Q: Which surface of the target, the co-chaperone p23 from the PACMAD clade of grasses, does this nanobody cover?

Target: MIYAGWLCSPHPSTRWTQHSGFVFIVIEAPAAKDIKCILSPDGHFKFCAMGDDDLSYELDLELFDAINLEESKLTVGPRHITYLIKMADPKWWKRLLKEEGKPPAFLKIDSVSLS

Starting nanobody: QVQLVESVGGLVQPGDSLRLSCAASGPDFDLYIIAWFRQVPGKEREFVSHIDFFGVTDYADSVEGRFTISRDSAKRTVYLQMNTLAPEDTAAYYCAAGDLGIRNVENPDDYDSWGQGTLVTVSS

Structure prediction before any mutation:
Amino acid sequence: MIYAGWLCSPHPSTRWTQHSGFVFIVIEAPAAKDIKCILSPDGHFKFCAMGDDDLSYELDLELFDAINLEESKLTVGPRHITYLIKMADPKWWKRLLKEEGKPPAFLKIDSVSLS
Amino acid sequence: QVQLVESVGGLVQPGDSLRLSCAASGPDFDLYIIAWFRQVPGKEREFVSHIDFFGVTDYADSVEGRFTISRDSAKRTVYLQMNTLAPEDTAAYYCAAGDLGIRNVENPDDYDSWGQGTLVTVSS
């Protein structure tokens, strides 16, 4: 039996939205350190970071379409890491991921909200 | 190229609340991060909070739970609601702006535009 106090959490809670030819990905990673983000022009996105108390955060996503790496930017905050990703071909993405079907549970679409 | 104007601060008692506003003008407001920093004489500017166009917010640990940042896009204004103020919150408060690609929201050197600052004094 595995007790809740020993859980590993390799997939941080992640939200995404799109606006004006950009994809905006928000990763909940409190106190993230040693952040490594790899974004490839063909749409492969990999994220790794260390959290508190031996927690680690990992994401490995194949995005819907190609991106413009030079115009894409990473922003680090105390509890959130955001990636503003410029689409190589600006258009409406019907989903974040290249793979069709129900997205992973950690990944949620966020209708633009100003909170 | 964005211009920022803070509201007038004030003198308040411990436990009081105060709301600051930061009105932004200029082109391309849609992809800006707006942040609040504060500075006590003799110390470096300290991150307080930020908000971006998509509603992502973060707070310094010292103000988490007491301060709330919000945005009214129609008015191009960001607000900082400061509750349960203590003498330690006495500082000059500045709003700052940068495009969404700021590498570290807590680093004042990553912001392109700054307001003039407004003084908040909490009596001891």
């Amino acid at each position: 039996m595995i007790y809740a106090g020993w859980l590993c959490s390799p997939h941080p809670s992640t939200r995404w939205t799109q606006h004006s030819g950009f994809v905006f990905i928000v990763i909940e990673a409190p106190a993230a350190k040693d952040i490594k983000c790899i974004l490839s022009p063909d749409g492969h996105f990999k994220f790794c970071a260390m959290g508190d108390d031996d927690l680690s955060y990992e994401l490995d996503l194949e995005l819907f379409d190609a991106i413009n790496l030079e115009e894409s930017k990473l922003t680090v905050g105390p509890r959130h890491i955001t990636y503003l990703i410029k689409m190589a071909d600006p258009k409406w993405w019907k989903r974040l991921l290249k793979e069709e079907g129900k997205p992973p549970a950690f990944l949620k679409i966020d209708s633009v909200s100003l909170s | 190229q964005v211009q920022l104007v803070e509201s007038v601060g004030g003198l308040v008692q411990p436990g009081d609340s105060l709301r600051l506003s930061c009105a932004a003008s200029g082109p391309d407001f849609d992809l800006y991060i707006i942040a609040w920093f504060r500075q006590v004489p003799g110390k470096e500017r300290e991150f307080v909070s930020h908000i971006d166009f998509f509603g992502v917010t973060d707070y310094a640990d010292s103000v988490e739970g007491r301060f709330t940042i919000s945005r009214d896009s129609a008015k191009r204004t960001v607000y900082l609601q400061m509750n349960t103020l203590a003498p330690e919150d006495t500082a000059a408060y500045y709003c700052a702006a940068g495009d969404l690609g700021i590498r570290n929201v807590e680093n004042p050197d990553d912001y392109d535009s700054w307001g003039q600052g407004t003084l908040v004094t909490v009596s001891s």

A: It covers a sheet face bearing the target's H19, F24 and L84, a strand around V76, and the loop from G77 to R79 leading into H80. Numbering runs sequentially along each chain, without an antibody scheme. All structures and binding outcomes here are computed predictions, not measurements.

Q: The first trial is L100→F in CDR3, where the leucine rests on the target's F24 and L84. Does it weaken or strengthen the predicted grip?

A: Neither, so it is set aside. The ring also reaches the target's T75 and T82, but binder F47 leaves target P78, perhaps cancelling any gain.

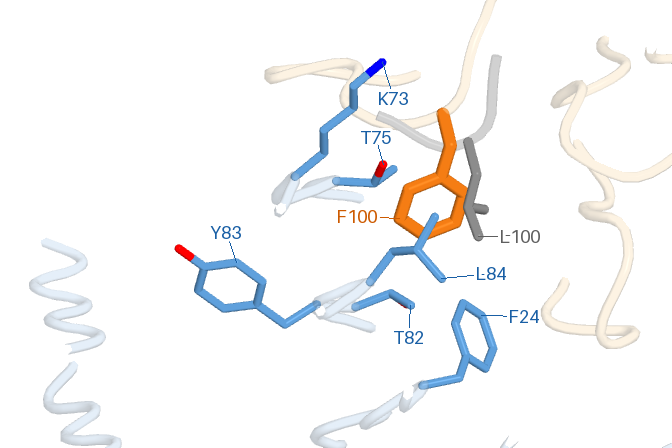
L100→F near target F24, T75, T82 and L84, with the old side chain gray, the new one orange and target residues blue. Dashes in these pictures mark polar contacts in a single prediction; the text counts only contacts that most of the models share.

Q: I51→Y changes a CDR2 residue with no lasting target contact. How does it fare against the running best?

A: About equally in the predictions, and I51 stays. The tyrosine finds no steady partner either.

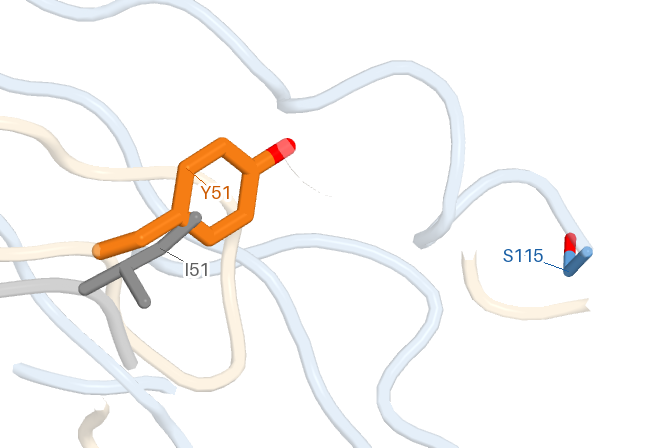
I51→Y with target S115.

Q: CDR3's R103 pairs backbone to backbone with target V76. Does R103→Y bind less or more avidly in the model?

A: More avidly, and it becomes the running best. Tyrosine keeps the backbone bond and lies against the target's L74 and V76, whose nonpolar side chains probably suit a ring better than a charge.

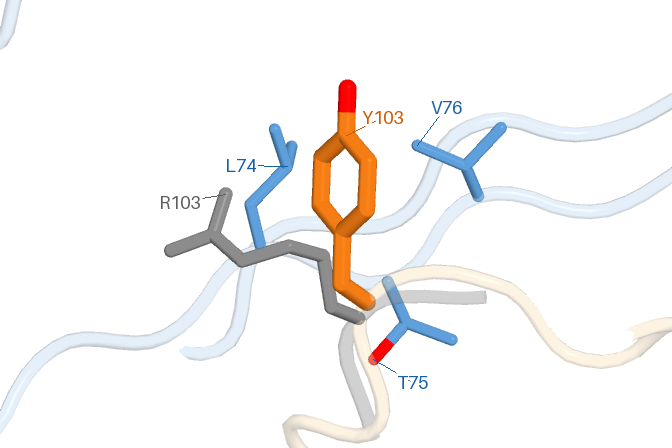
R103→Y with target L74, T75 and V76.

Q: Next is T57→Q + D58→I + G101→N + E106→D. In CDR2, T57's backbone bonds to target H80, while D58 hydrogen-bonds to the target's R79 and H80 and forms a salt bridge with R79. In CDR3, G101 grazes target K73 to T75, and E106 touches target P78. What happens to the predicted grip?

A: It weakens greatly, with no reliable docking. Losing D58's polar bonds is a plausible cause, but these edits cannot be judged separately.

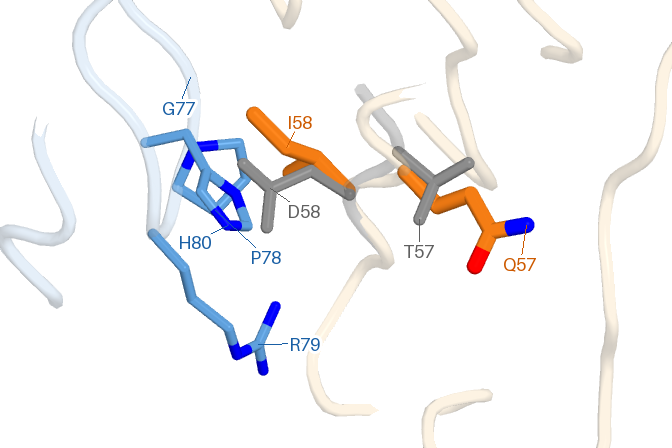
D58→I and T57→Q laid onto the earlier pose, beside target P78, R79 and H80.

Q: How does I34→M + L100→F fare? CDR1's I34 has no steady target contact, and L100 sits on target F24 and L84.

A: It is predicted to fare better, and both edits carry forward. M34 stays off the target, while F100 keeps the leucine's partners and adds a backbone hydrogen bond to target T75. L100→F alone was neutral before Y103 arrived, so methionine may help indirectly, but its share is unknown.

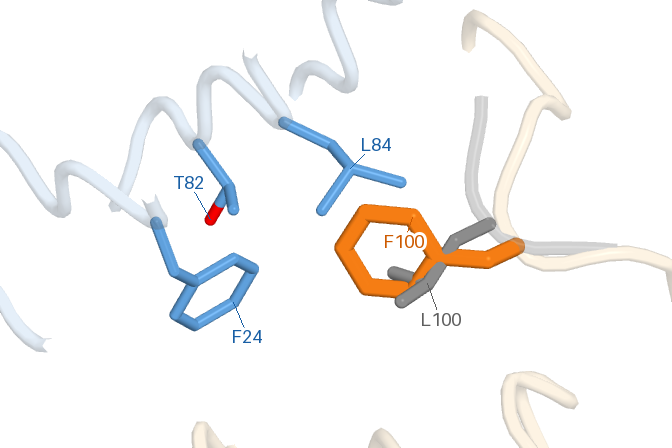
L100→F with target F24, T82 and L84.

Q: CDR1's Y32 makes no steady contact with the target. Is Y32→K expected to bind less or more avidly?

A: Less avidly. Lysine makes none either, but contacts shift elsewhere. Binder I33 and G101 engage target T75, while F100 loses its bond there, and binder F47 and E64 leave the target's loop. The effect seems indirect.

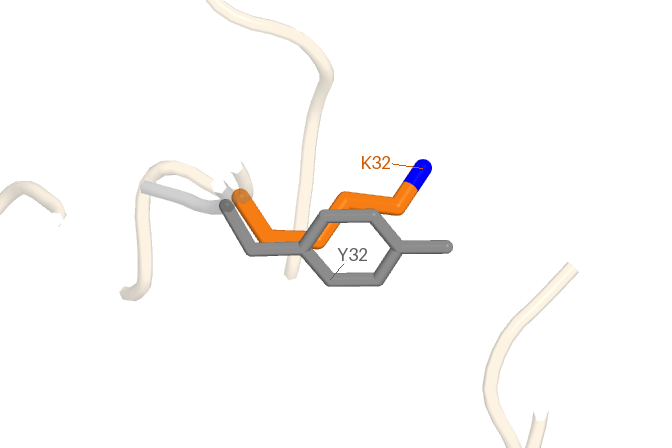
Y32→K, with no target residue near enough to draw.

Q: CDR2's V56 nestles against target F24, V26 and H80. Does V56→P weaken or strengthen the modelled grip?

A: It weakens it sharply, leaving no trustworthy pose. Proline restricts the backbone, which this version of CDR2 may not accommodate.

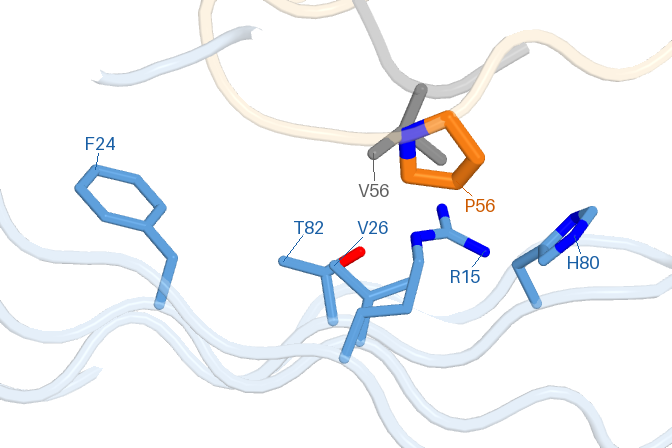
V56→P with target F24, V26 and H80.

Q: How does D52→N + F54→A in CDR2 fare? D52 only brushes target F24 and T82, while F54 covers target H19, F24, L84 and L114.

A: Far worse, by prediction. N52 skims target T82, and A54 touches target F24 and bonds through its backbone to target R15. Binder D58 also loses its salt bridge. Removing the large ring probably costs packing, though neither edit is isolated.

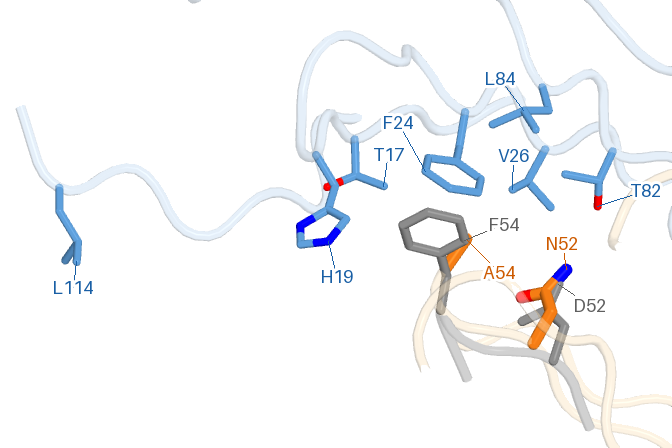
F54→A and D52→N with target H19, F24, T82, L84 and L114.

Q: Now comes Y32→K + D52→N + F54→A + V56→P. As before, Y32 is off the target, D52 hardly touches it, and F54 and V56 lie on the patch around target F24. Is predicted binding less or more avid?

A: More avid, and all four edits enter the running best, although each was part of a setback earlier. The backbones of A54 and P56 both bond to target R15. In CDR1, D30 now hydrogen-bonds to target H19 and L31 meets target F22. K32 and N52 still make little or no contact, and D58's salt bridge is lost. The loops seem to settle into a different arrangement that depends on the combination.

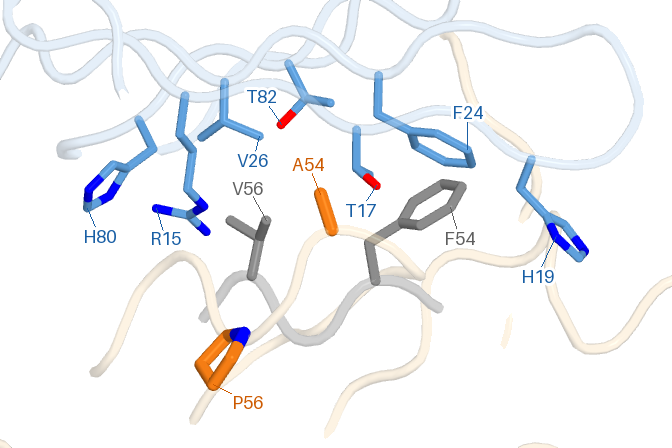
F54→A and V56→P with target R15, H19, F24 and V26.

Q: Binder F100 now lies against target F24, K73, T82 and L84. What does F100→K do to the predicted grip?

A: It weakens it greatly. Lysine merely grazes target K73, and CDR2's bonds to target R15 disappear. A positive charge likely suits neither this largely nonpolar patch nor the neighbouring lysine.

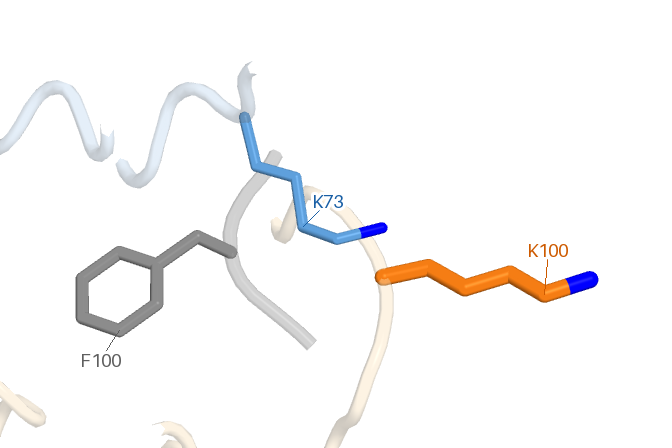
F100→K beside target K73, with the old binder laid onto the new pose.

Q: CDR2's F53 spans target T17, H19 and F24. How does F53→L compare with the running best?

A: It is predicted to fare worse. Leucine touches the same residues, though binder G101 loses its backbone pairing with target L74. A flat ring may fit the target's histidine and phenylalanine better, but the contacts alone do not settle it.

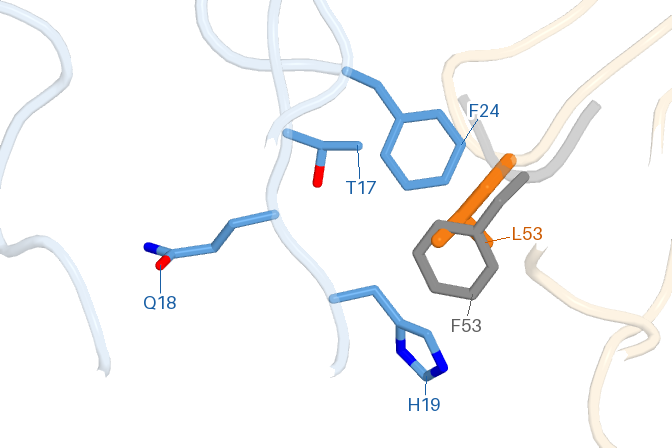
F53→L with target T17, H19 and F24.

Q: Consider A54→F + I102→V + Y103→R + E106→A. A54 engages target R15 and F24, I102 pairs with target V76's backbone, Y103 now only skims target L74 and V76, and E106 touches target P78. Less or more avid in the model?

A: Far less avid, and no convincing complex emerges. With CDR2 and CDR3 altered together, no single edit can take the blame.

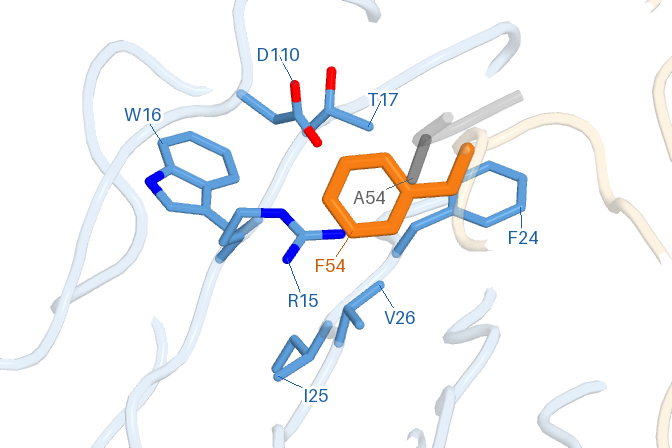
A54→F with target R15, T17, F24 and V26.

Q: Does A54→F alone, replacing the alanine at target R15 and F24, weaken or strengthen the predicted grip?

A: It weakens it greatly. The ring reaches target H19 and F24, but the backbone bond to R15 goes, as do CDR1's contacts with target H19 and F22. Phenylalanine served the earlier arrangement, yet this one apparently needs a small residue here.

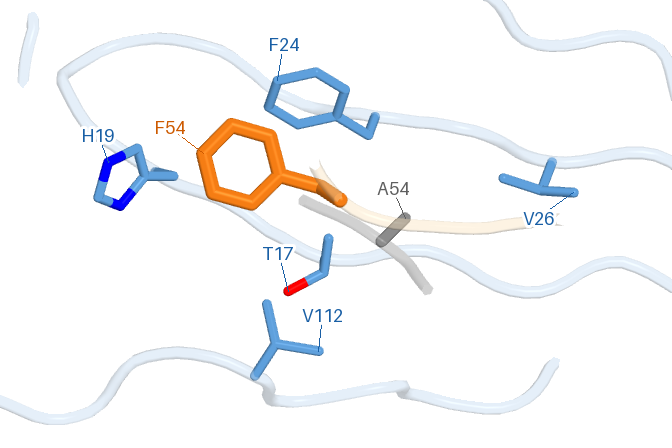
A54→F with target T17, H19, F24 and V26.

Q: How does L31→W + A54→Y + G55→D + E106→Y fare? L31 rests on target F22, A54 engages target R15 and F24, G55 brushes R15, and E106 meets target P78.

A: Far worse in the predictions, without a dependable pose. Bulk at binder position 54 may again be the trouble, though the other edits could contribute.

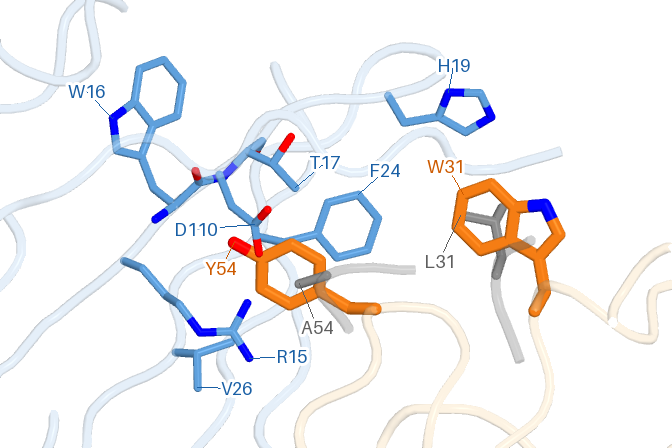
A54→Y and L31→W with target R15, T17, H19 and F24.

Q: Binder D58 sits against target G77, P78 and H80, hydrogen-bonding to H80 and to the R79 and H80 backbone. Is D58→V expected to bind less or more avidly?

A: Far less avidly, with no credible placement. Valine's side chain cannot make those bonds, nor could the earlier isoleucine's. The running best already lacks D58's salt bridge, so the hydrogen bonds probably matter more.

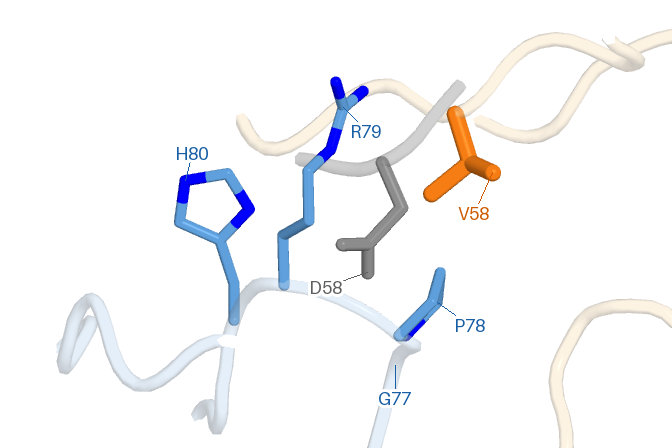
D58→V with target G77, P78, R79 and H80.

Q: Does F53→V, replacing the ring on target T17, H19 and F24, weaken or strengthen the modelled grip?

A: It weakens it. Valine keeps only target F24, apparently too short to span the patch. Together with leucine's result, this suggests a preference for the ring.

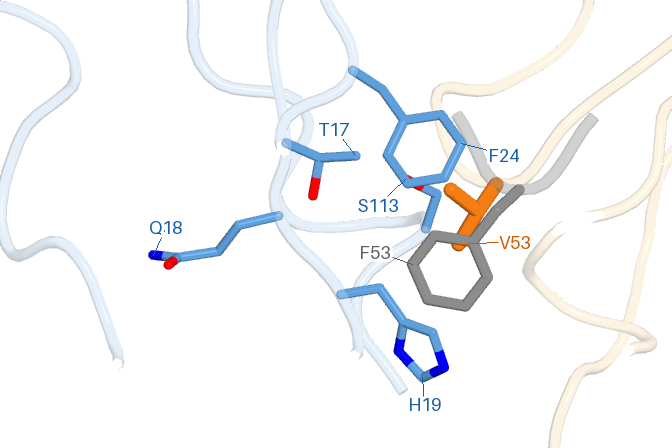
F53→V with target T17, H19 and F24.

Q: Which design is best overall?

A: The one carrying Y32→K + I34→M + D52→N + F54→A + V56→P + L100→F + R103→Y. It is predicted to bind far better than the start, with a confidently modelled interface.

Final nanobody: QVQLVESVGGLVQPGDSLRLSCAASGPDFDLKIMAWFRQVPGKEREFVSHINFAGPTDYADSVEGRFTISRDSAKRTVYLQMNTLAPEDTAAYYCAAGDFGIYNVENPDDYDSWGQGTLVTVSS

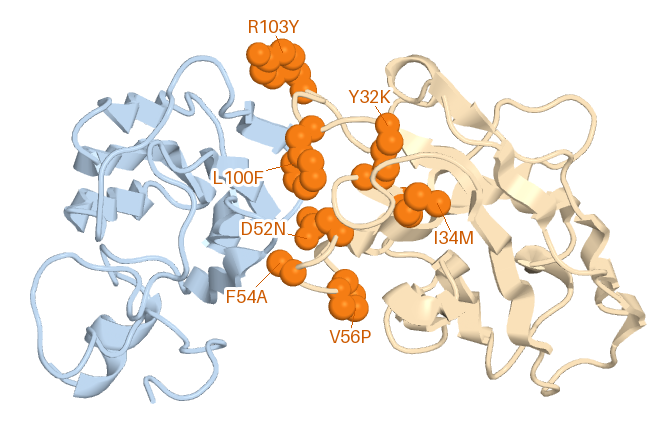
The whole final complex, with the target pale blue, the binder pale orange and side chains that differ from the start as orange spheres.

Q: What does this target want from a binder?

A: The predictions favor nonpolar cover around target F24, with an aromatic ring at binder position 53 and phenylalanine at 100, where leucine also served. They favor aspartate at binder 58 for hydrogen bonds to target R79 and H80, with the framework's acidic D61 and E64 also meeting R79. CDR3's backbone pairs with target L74 to V76, and tyrosine is preferred to arginine at binder 103, though its final contact is light.

Small A54 and rigid P56 in the binder present their backbones to target R15, while binder D30 and L31 reach target H19 and F22. That arrangement is favored only as a package with binder K32 and N52. The predictions argue against adopting it piecemeal and, once it is in place, against bulk at binder 54, a smaller aliphatic residue at 53, a nonpolar one at 58 or lysine at 100.